Side-chain swaps in a nanobody designed against a halobacterial DUF7344 protein

The starting design was a nanobody modelled against a largely helical face of a DUF7344 domain-containing protein from Halobacteria, with all three of its binding loops (CDRs) engaged.

Target sequence: MAEPPSVDERYRLLASQRRRLVLEHLAGRANPVDLTALASAIATREQNHDTGHECVGHVAISLHHVHLPMLSQFGLLEYDAGATRIGSCPSRADARALTAL

Starting nanobody: QVQLQESGGGLVQAGGSLRLSCTTSGFTVNIFADSWFRQAPGEEREFVGAINTFLEKIDYADSVKGRFTISRDNAKNTFYLQMNSLKTEDTAVYYCAKKLVFELSRRPSDYSYWGQGTQVTVSS

Backbone model:
Amino acid sequence: MAEPPSVDERYRLLASQRRRLVLEHLAGRANPVDLTALASAIATREQNHDTGHECVGHVAISLHHVHLPMLSQFGLLEYDAGATRIGSCPSRADARALTAL
Amino acid sequence: QVQLQESGGGLVQAGGSLRLSCTTSGFTVNIFADSWFRQAPGEEREFVGAINTFLEKIDYADSVKGRFTISRDNAKNTFYLQMNSLKTEDTAVYYCAKKLVFELSRRPSDYSYWGQGTQVTVSS
Repeated sequence: MAEPPSVDERYRLLASQRRRLVLEHLAGRANPVDLTALASAIATREQNHDTGHECVGHVAISLHHVHLPMLSQFGLLEYDAGATRIGSCPSRADARALTAL
Repeated sequence: QVQLQESGGGLVQAGGSLRLSCTTSGFTVNIFADSWFRQAPGEEREFVGAINTFLEKIDYADSVKGRFTISRDNAKNTFYLQMNSLKTEDTAVYYCAKKLVFELSRRPSDYSYWGQGTQVTVSS
């Protein structure tokens, strides 16, 4: 059984703007959101805050491999990596690779 | 869509106790500030207290400190207001509210989601 995260670890989790934006975006939604829709929303919010200009596919990759697993590990959301639908930023091939995960 | 619903209001004698519940739905994330406000007739909405259990922060209005306790059941998407040693001046409509950022606030304008309210009447 893993120990519960410390208060410092919880504050560090929220230090990432991308993770904060994910949680804020999902807070008012009752149903699952697919990875592509989430990545599009985050990319847009990051551009509006002038904090990033990554394409949707690159945002989706980081969400899938880093941020959503971390948030799920903390119990803040449930992530089903096998049930996503992915759009691409410059190429649909990137989106299909994320969907296959 | 996102909904908050209070329950547990009613009529109680001064010195008594009452427990309010706020059941939330439509949220997939449960680490934001949860709060209670109240409003007596002809008055503005008044802060009662707020909690963020993920950040271990809690705040109470001076008028209720020591008598009221906010708590949250992480498993049930429900948070509570336990009201003890009730006074007639605690008579009001009680509202639960959520703020979609992580910091607590005493200002009603900082909260985005509100319940419909539940009446608490404290008789002498």

Numbering runs sequentially along each chain and follows no antibody scheme. CDR1 lay across a greasy patch that included target Leu14, Leu23, Ala27 and Leu76. CDR2 covered target Val7, Arg10, Tyr11 and Leu14, while CDR3 reached target Leu14 and Arg20. All structures and binding effects described here came from a predictive model, with no laboratory testing. Each mutant was built from and compared with the reference, the best design up to that point.

The first mutant carried Phe102Lys in CDR3, where the phenylalanine had rested on target Leu14 and Arg20. It was predicted to bind far more weakly, and the model could not place it reliably. Lysine probably sacrificed aromatic packing while bringing a positive charge close to the arginine.

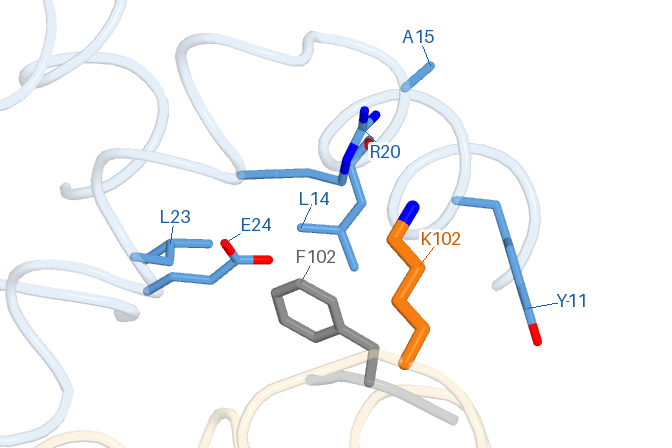
Phe102Lys is shown near target Leu14 and Arg20, with the old side chain in gray, the new one in orange and target residues in blue. Dashes in these pictures mark polar contacts in a single prediction; the discussion ignores those that don't recur across predictions.

Val29Arg replaced a CDR1 valine that touched target Leu23. Predicted binding was about the same, so the start remained the reference. In a shifted pose, the arginine hydrogen-bonded to the backbone of target Leu26 and Leu76, but contacts lost by binder Val2, Thr28 and Ile31 may have cancelled that gain.

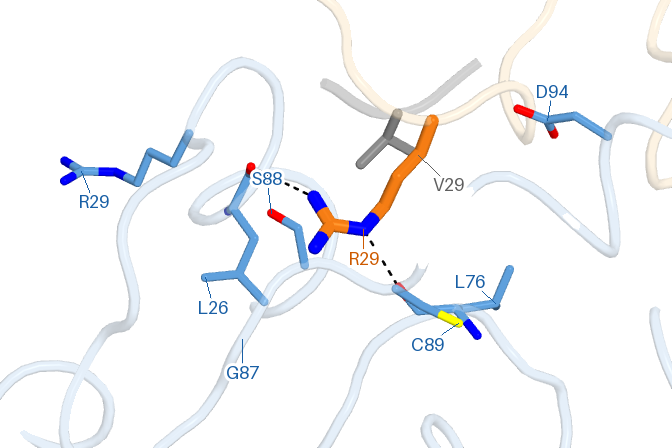
Val29Arg is shown with target Leu26, Arg29 and Leu76.

In CDR2, Leu55His changed a leucine lying against target Tyr11 and Leu14. The calculation strongly disfavored it and gave no dependable pose. A polar ring seemed a poor match for these largely hydrophobic neighbors.

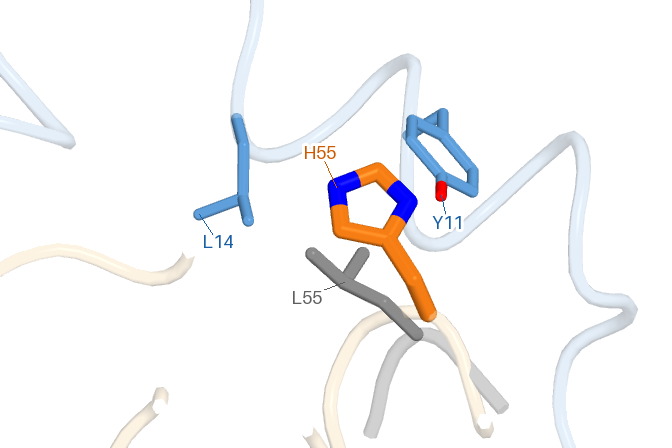
Leu55His appears beside target Tyr11 and Leu14.

Gly26Ser added a side chain where CDR1 only grazed target Ala27, Gly28 and Arg29. This mutant was predicted to bind more weakly, and its placement was uncertain. Such faint contacts did not explain the loss, though the loop may have needed glycine's backbone freedom.

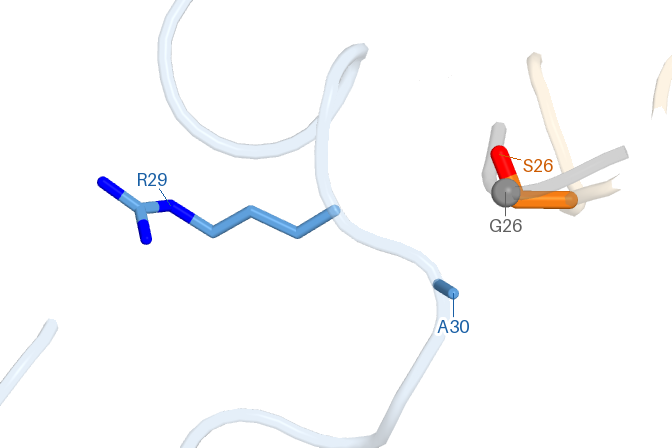
Gly26Ser is drawn with target Arg29 and Ala30.

Leu55Ile exchanged the leucine on target Tyr11 and Leu14 for its isomer. It was disfavored by the calculation, with no trustworthy pose to inspect. Isoleucine is similarly greasy but branches nearer the backbone, which suggested that shape mattered here as well as hydrophobicity.

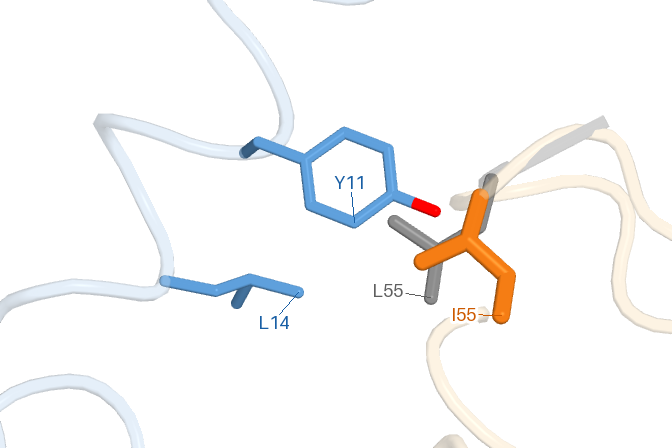
Leu55Ile is shown beside target Tyr11 and Leu14.

The next mutant combined Lys57Ile in CDR2 with Val101Gln in CDR3. The lysine had leaned on target Tyr11, and the valine had brushed target Glu24. The pair was predicted to bind more tightly and became the reference. Both new residues touched those same partners only lightly, but the nanobody shifted: its Phe27 met target Gly28 and its Leu100 met target Ala27, while its Val2, Thr28 and Val29 lost contacts. The repositioning may have supplied the benefit, and neither swap could be credited alone.

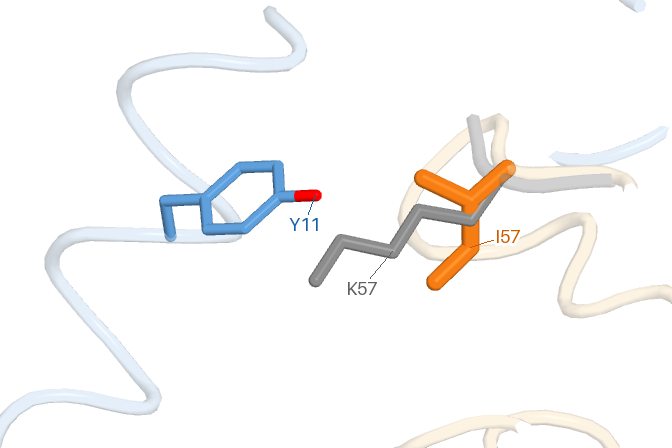
Lys57Ile is shown with target Tyr11.

Phe32Met altered a CDR1 ring that covered target Leu23, Glu24 and Ala27. The calculation was essentially indifferent, and the swap was not kept. Methionine reached the same residues in a shifted pose, so a flexible hydrophobic chain apparently sufficed in this setting.

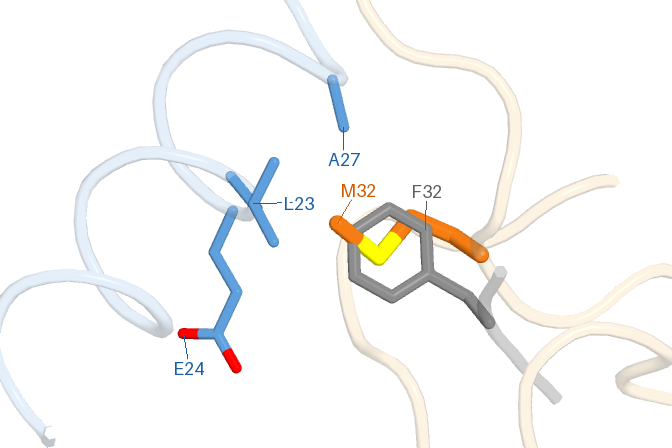
Phe32Met appears with target Leu23, Glu24 and Ala27.

Thr53Trp and Glu56Gly were made together in CDR2. The threonine had skimmed target Arg10, Leu98 and Leu101, whereas the glutamate had formed a salt bridge with target Arg10 and packed against Val7 and Leu101. Weaker binding was predicted. Tryptophan hardly reached target Leu101 and glycine held no lasting contact, although binder Arg72 gained a hydrogen bond to the backbone of target Leu98. The missing salt bridge was a plausible cause, but was not tested alone.

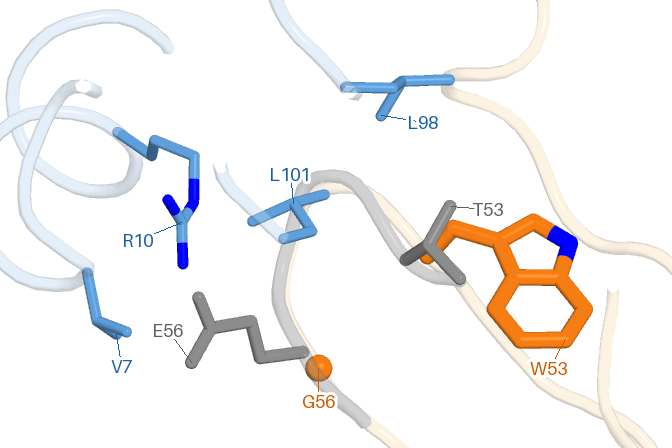
Thr53Trp and Glu56Gly are shown with target Val7, Arg10, Leu98 and Leu101.

Another mutant paired Glu56Gly, at that same salt bridge, with Gln101Pro, where the glutamine had lightly touched target Glu24. The calculation disfavored the combination. Neither new residue engaged the target steadily, and the pose moved, taking binder Leu100 from target Ala27 to Glu24. Either the lost charge pair or proline's restriction of CDR3 could have contributed.

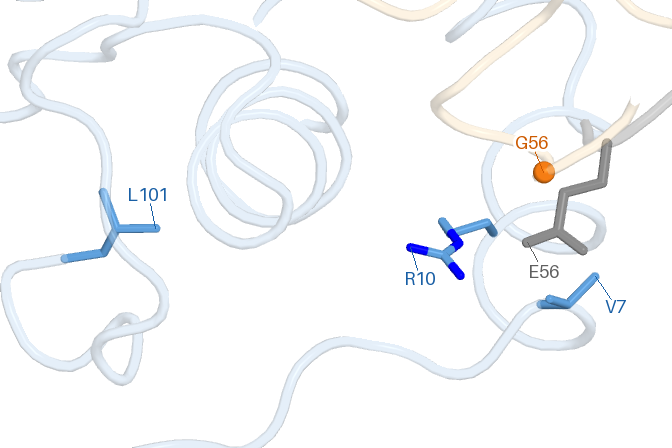
Glu56Gly is drawn with target Val7, Arg10 and Leu101.

In CDR1, Asn30Ser came with Phe32Gly. The asparagine's backbone had hydrogen-bonded to target Asp94, and the phenylalanine had covered target Leu23, Glu24 and Ala27. This mutant was predicted to bind more weakly. Serine merely grazed target Leu98, and glycine made no stable contact. Uncovering the patch beneath the ring probably hurt, though the two effects could not be separated.

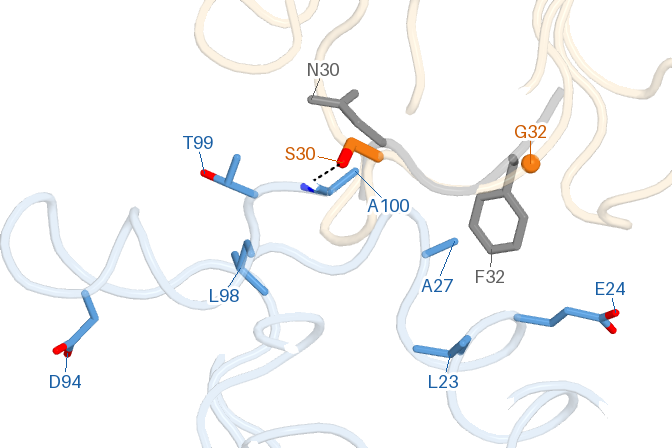
Asn30Ser and Phe32Gly appear with target Leu23, Glu24, Ala27, Asp94 and Leu98.

Asn30Gln lengthened the residue whose backbone bonded to target Asp94. Computed binding hardly changed, and the reference stood. Glutamine kept only a faint touch on that aspartate, perhaps offset by new packing of binder Val29 on target Leu23 and binder Ile31 on target Leu76.

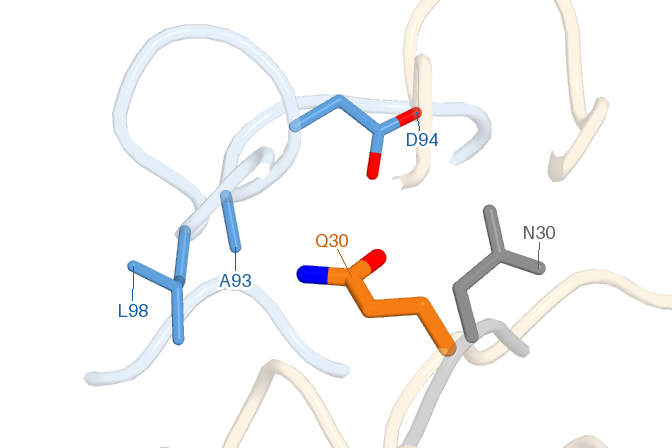
Asn30Gln is shown near target Ala93, Asp94 and Leu98.

Phe102Trp enlarged the CDR3 ring, which by then lay against target Leu14, Arg20 and Leu23. The calculation favored it, making this mutant the reference. The tryptophan settled on target Tyr11 instead, and in the shifted pose binder Val2, Phe27 and Val29 gained packing on target Ala27, Leu26 and Leu23, respectively. Together with the lysine result, this suggested that the position suited a broad aromatic surface.

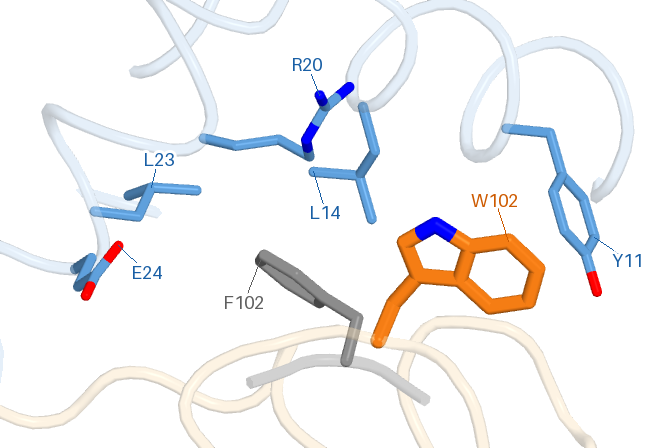
Phe102Trp is drawn among target Tyr11, Leu14, Arg20 and Leu23.

Thr53Tyr put a ring where CDR2 had scarcely reached target Arg10, Arg96 and Leu98. The prediction came out roughly level, so threonine stayed. Tyrosine hydrogen-bonded to target Asp94 and packed against it and Arg96. These additions may only have repaid the cost of displacing water from charged groups.

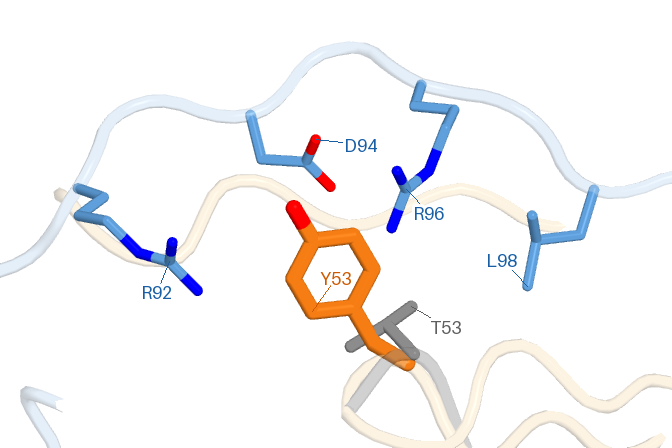
Thr53Tyr appears with target Arg92, Asp94, Arg96 and Leu98.

Ile31Thr placed a smaller, more polar residue where CDR1 met target Leu14, Leu23 and Leu76. It was predicted to bind more tightly and was carried forward as the reference. Threonine still touched those leucines. Binder Gln1 gained a backbone hydrogen bond with target Gly28 and binder Ser71 reached target Ala100, while binder Val29 left target Leu23. A smaller side chain that retained isoleucine's early branch and a methyl group may have let the nanobody seat more comfortably.

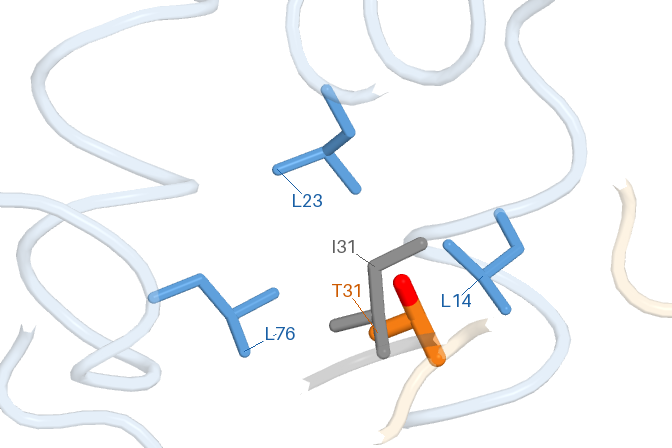
Ile31Thr is shown among target Leu14, Leu23 and Leu76.

Phe32Met was then made in this reference, where the ring rested on target Leu23 and Ala27. Much weaker binding was predicted. Methionine only brushed target Ala27, the pose moved, and binder Val29, Ser71 and Leu100 lost packing. The same swap had been neutral before Trp102 and Thr31 entered the binder, so the newer arrangement seemed to depend more on the rigid ring.

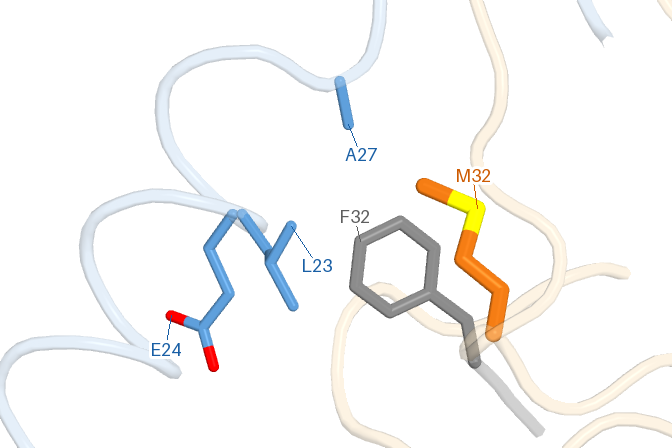
Phe32Met is drawn beside target Leu23, Glu24 and Ala27.

Leu55Phe and Ile58Lys changed two CDR2 residues, the leucine lying on target Arg10, Tyr11 and Leu14 and the isoleucine on target Leu101. The pair was heavily disfavored by the calculation, which settled on no convincing arrangement. The ring may have crowded a leucine-shaped site, or lysine may have spoiled a hydrophobic contact.

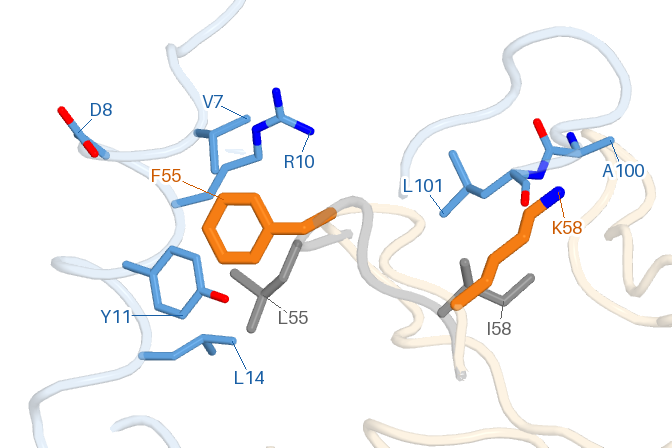
Leu55Phe and Ile58Lys appear with target Arg10, Tyr11, Leu14 and Leu101.

Ile51Arg was combined with Glu56Ile in the same loop. Both original residues had touched target Leu101, and the glutamate had also met target Val7 and paired with Arg10. The mutant was predicted to bind far more weakly, and its position remained unresolved. Removing a negative charge and adding a positive one probably suited neither the target's arginine nor its greasy chain end, though each swap's share was unknown.

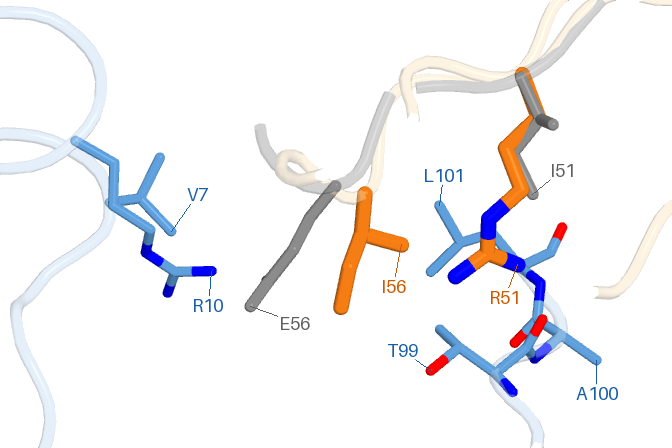
Ile51Arg and Glu56Ile are shown with target Val7, Arg10 and Leu101.

Thr31Asn exchanged one small polar CDR1 residue for another amid target Leu14, Leu23 and Leu76. The calculation disfavored it by a wide margin. Asparagine found no steady partner, and as the pose shifted, binder Gln1 and Phe27 lost their backbone hydrogen bonds with target Gly28. Unlike isoleucine and threonine, asparagine has no methyl-bearing branch, which the leucines likely required.

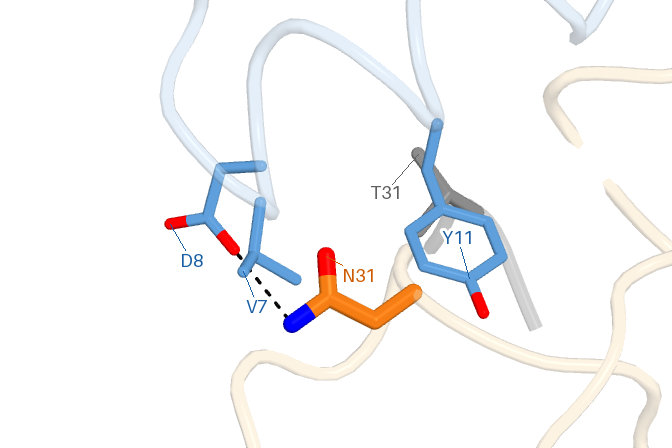
Thr31Asn is drawn with target Val7, Asp8 and Tyr11.

The best design overall carried Ile31Thr, Lys57Ile, Val101Gln and Phe102Trp. It was predicted to bind far more tightly than the start, with moderate confidence in the modelled interface.

Final nanobody: QVQLQESGGGLVQAGGSLRLSCTTSGFTVNTFADSWFRQAPGEEREFVGAINTFLEIIDYADSVKGRFTISRDNAKNTFYLQMNSLKTEDTAVYYCAKKLQWELSRRPSDYSYWGQGTQVTVSS

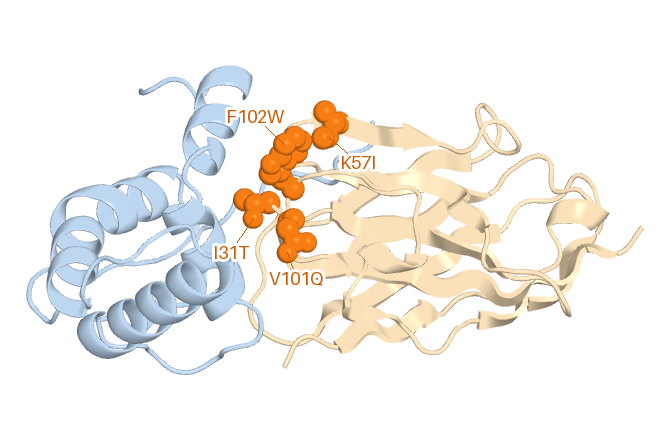
The final complex is shown with the target in pale blue, the binder in pale orange and the side chains that differ from the start as orange spheres.

Taken together, the predictions favored a binder that covered this target's leucine-rich face with closely fitting side chains. In CDR1, that meant a small branched threonine at position 31 against target Leu14, Leu23 and Leu76, phenylalanine at 32 over target Leu23 and Ala27, and glycine at 26. In CDR3, it meant a large aromatic at 102, preferably tryptophan against target Tyr11. Binder Ile57 and Gln101 were favored as a pair despite little direct contact.

In CDR2, the predictions favored leucine at 55 on target Tyr11 and Leu14, beside Phe54, which was central to the interface but never varied. They also supported glutamate at 56 opposite target Arg10 and isoleucines at 51 and 58 against target Leu101, although that evidence came only from double swaps.

The changes to avoid, by these calculations, were positive charges at binder positions 51, 58 and 102, a reshaped residue at 55, asparagine at 31, and loss of the ring at 32 or the acid at 56. Extra hydrogen bonds from positions 29 and 53 brought no predicted gain, and a swap tolerated in one reference was not necessarily tolerated in a later one.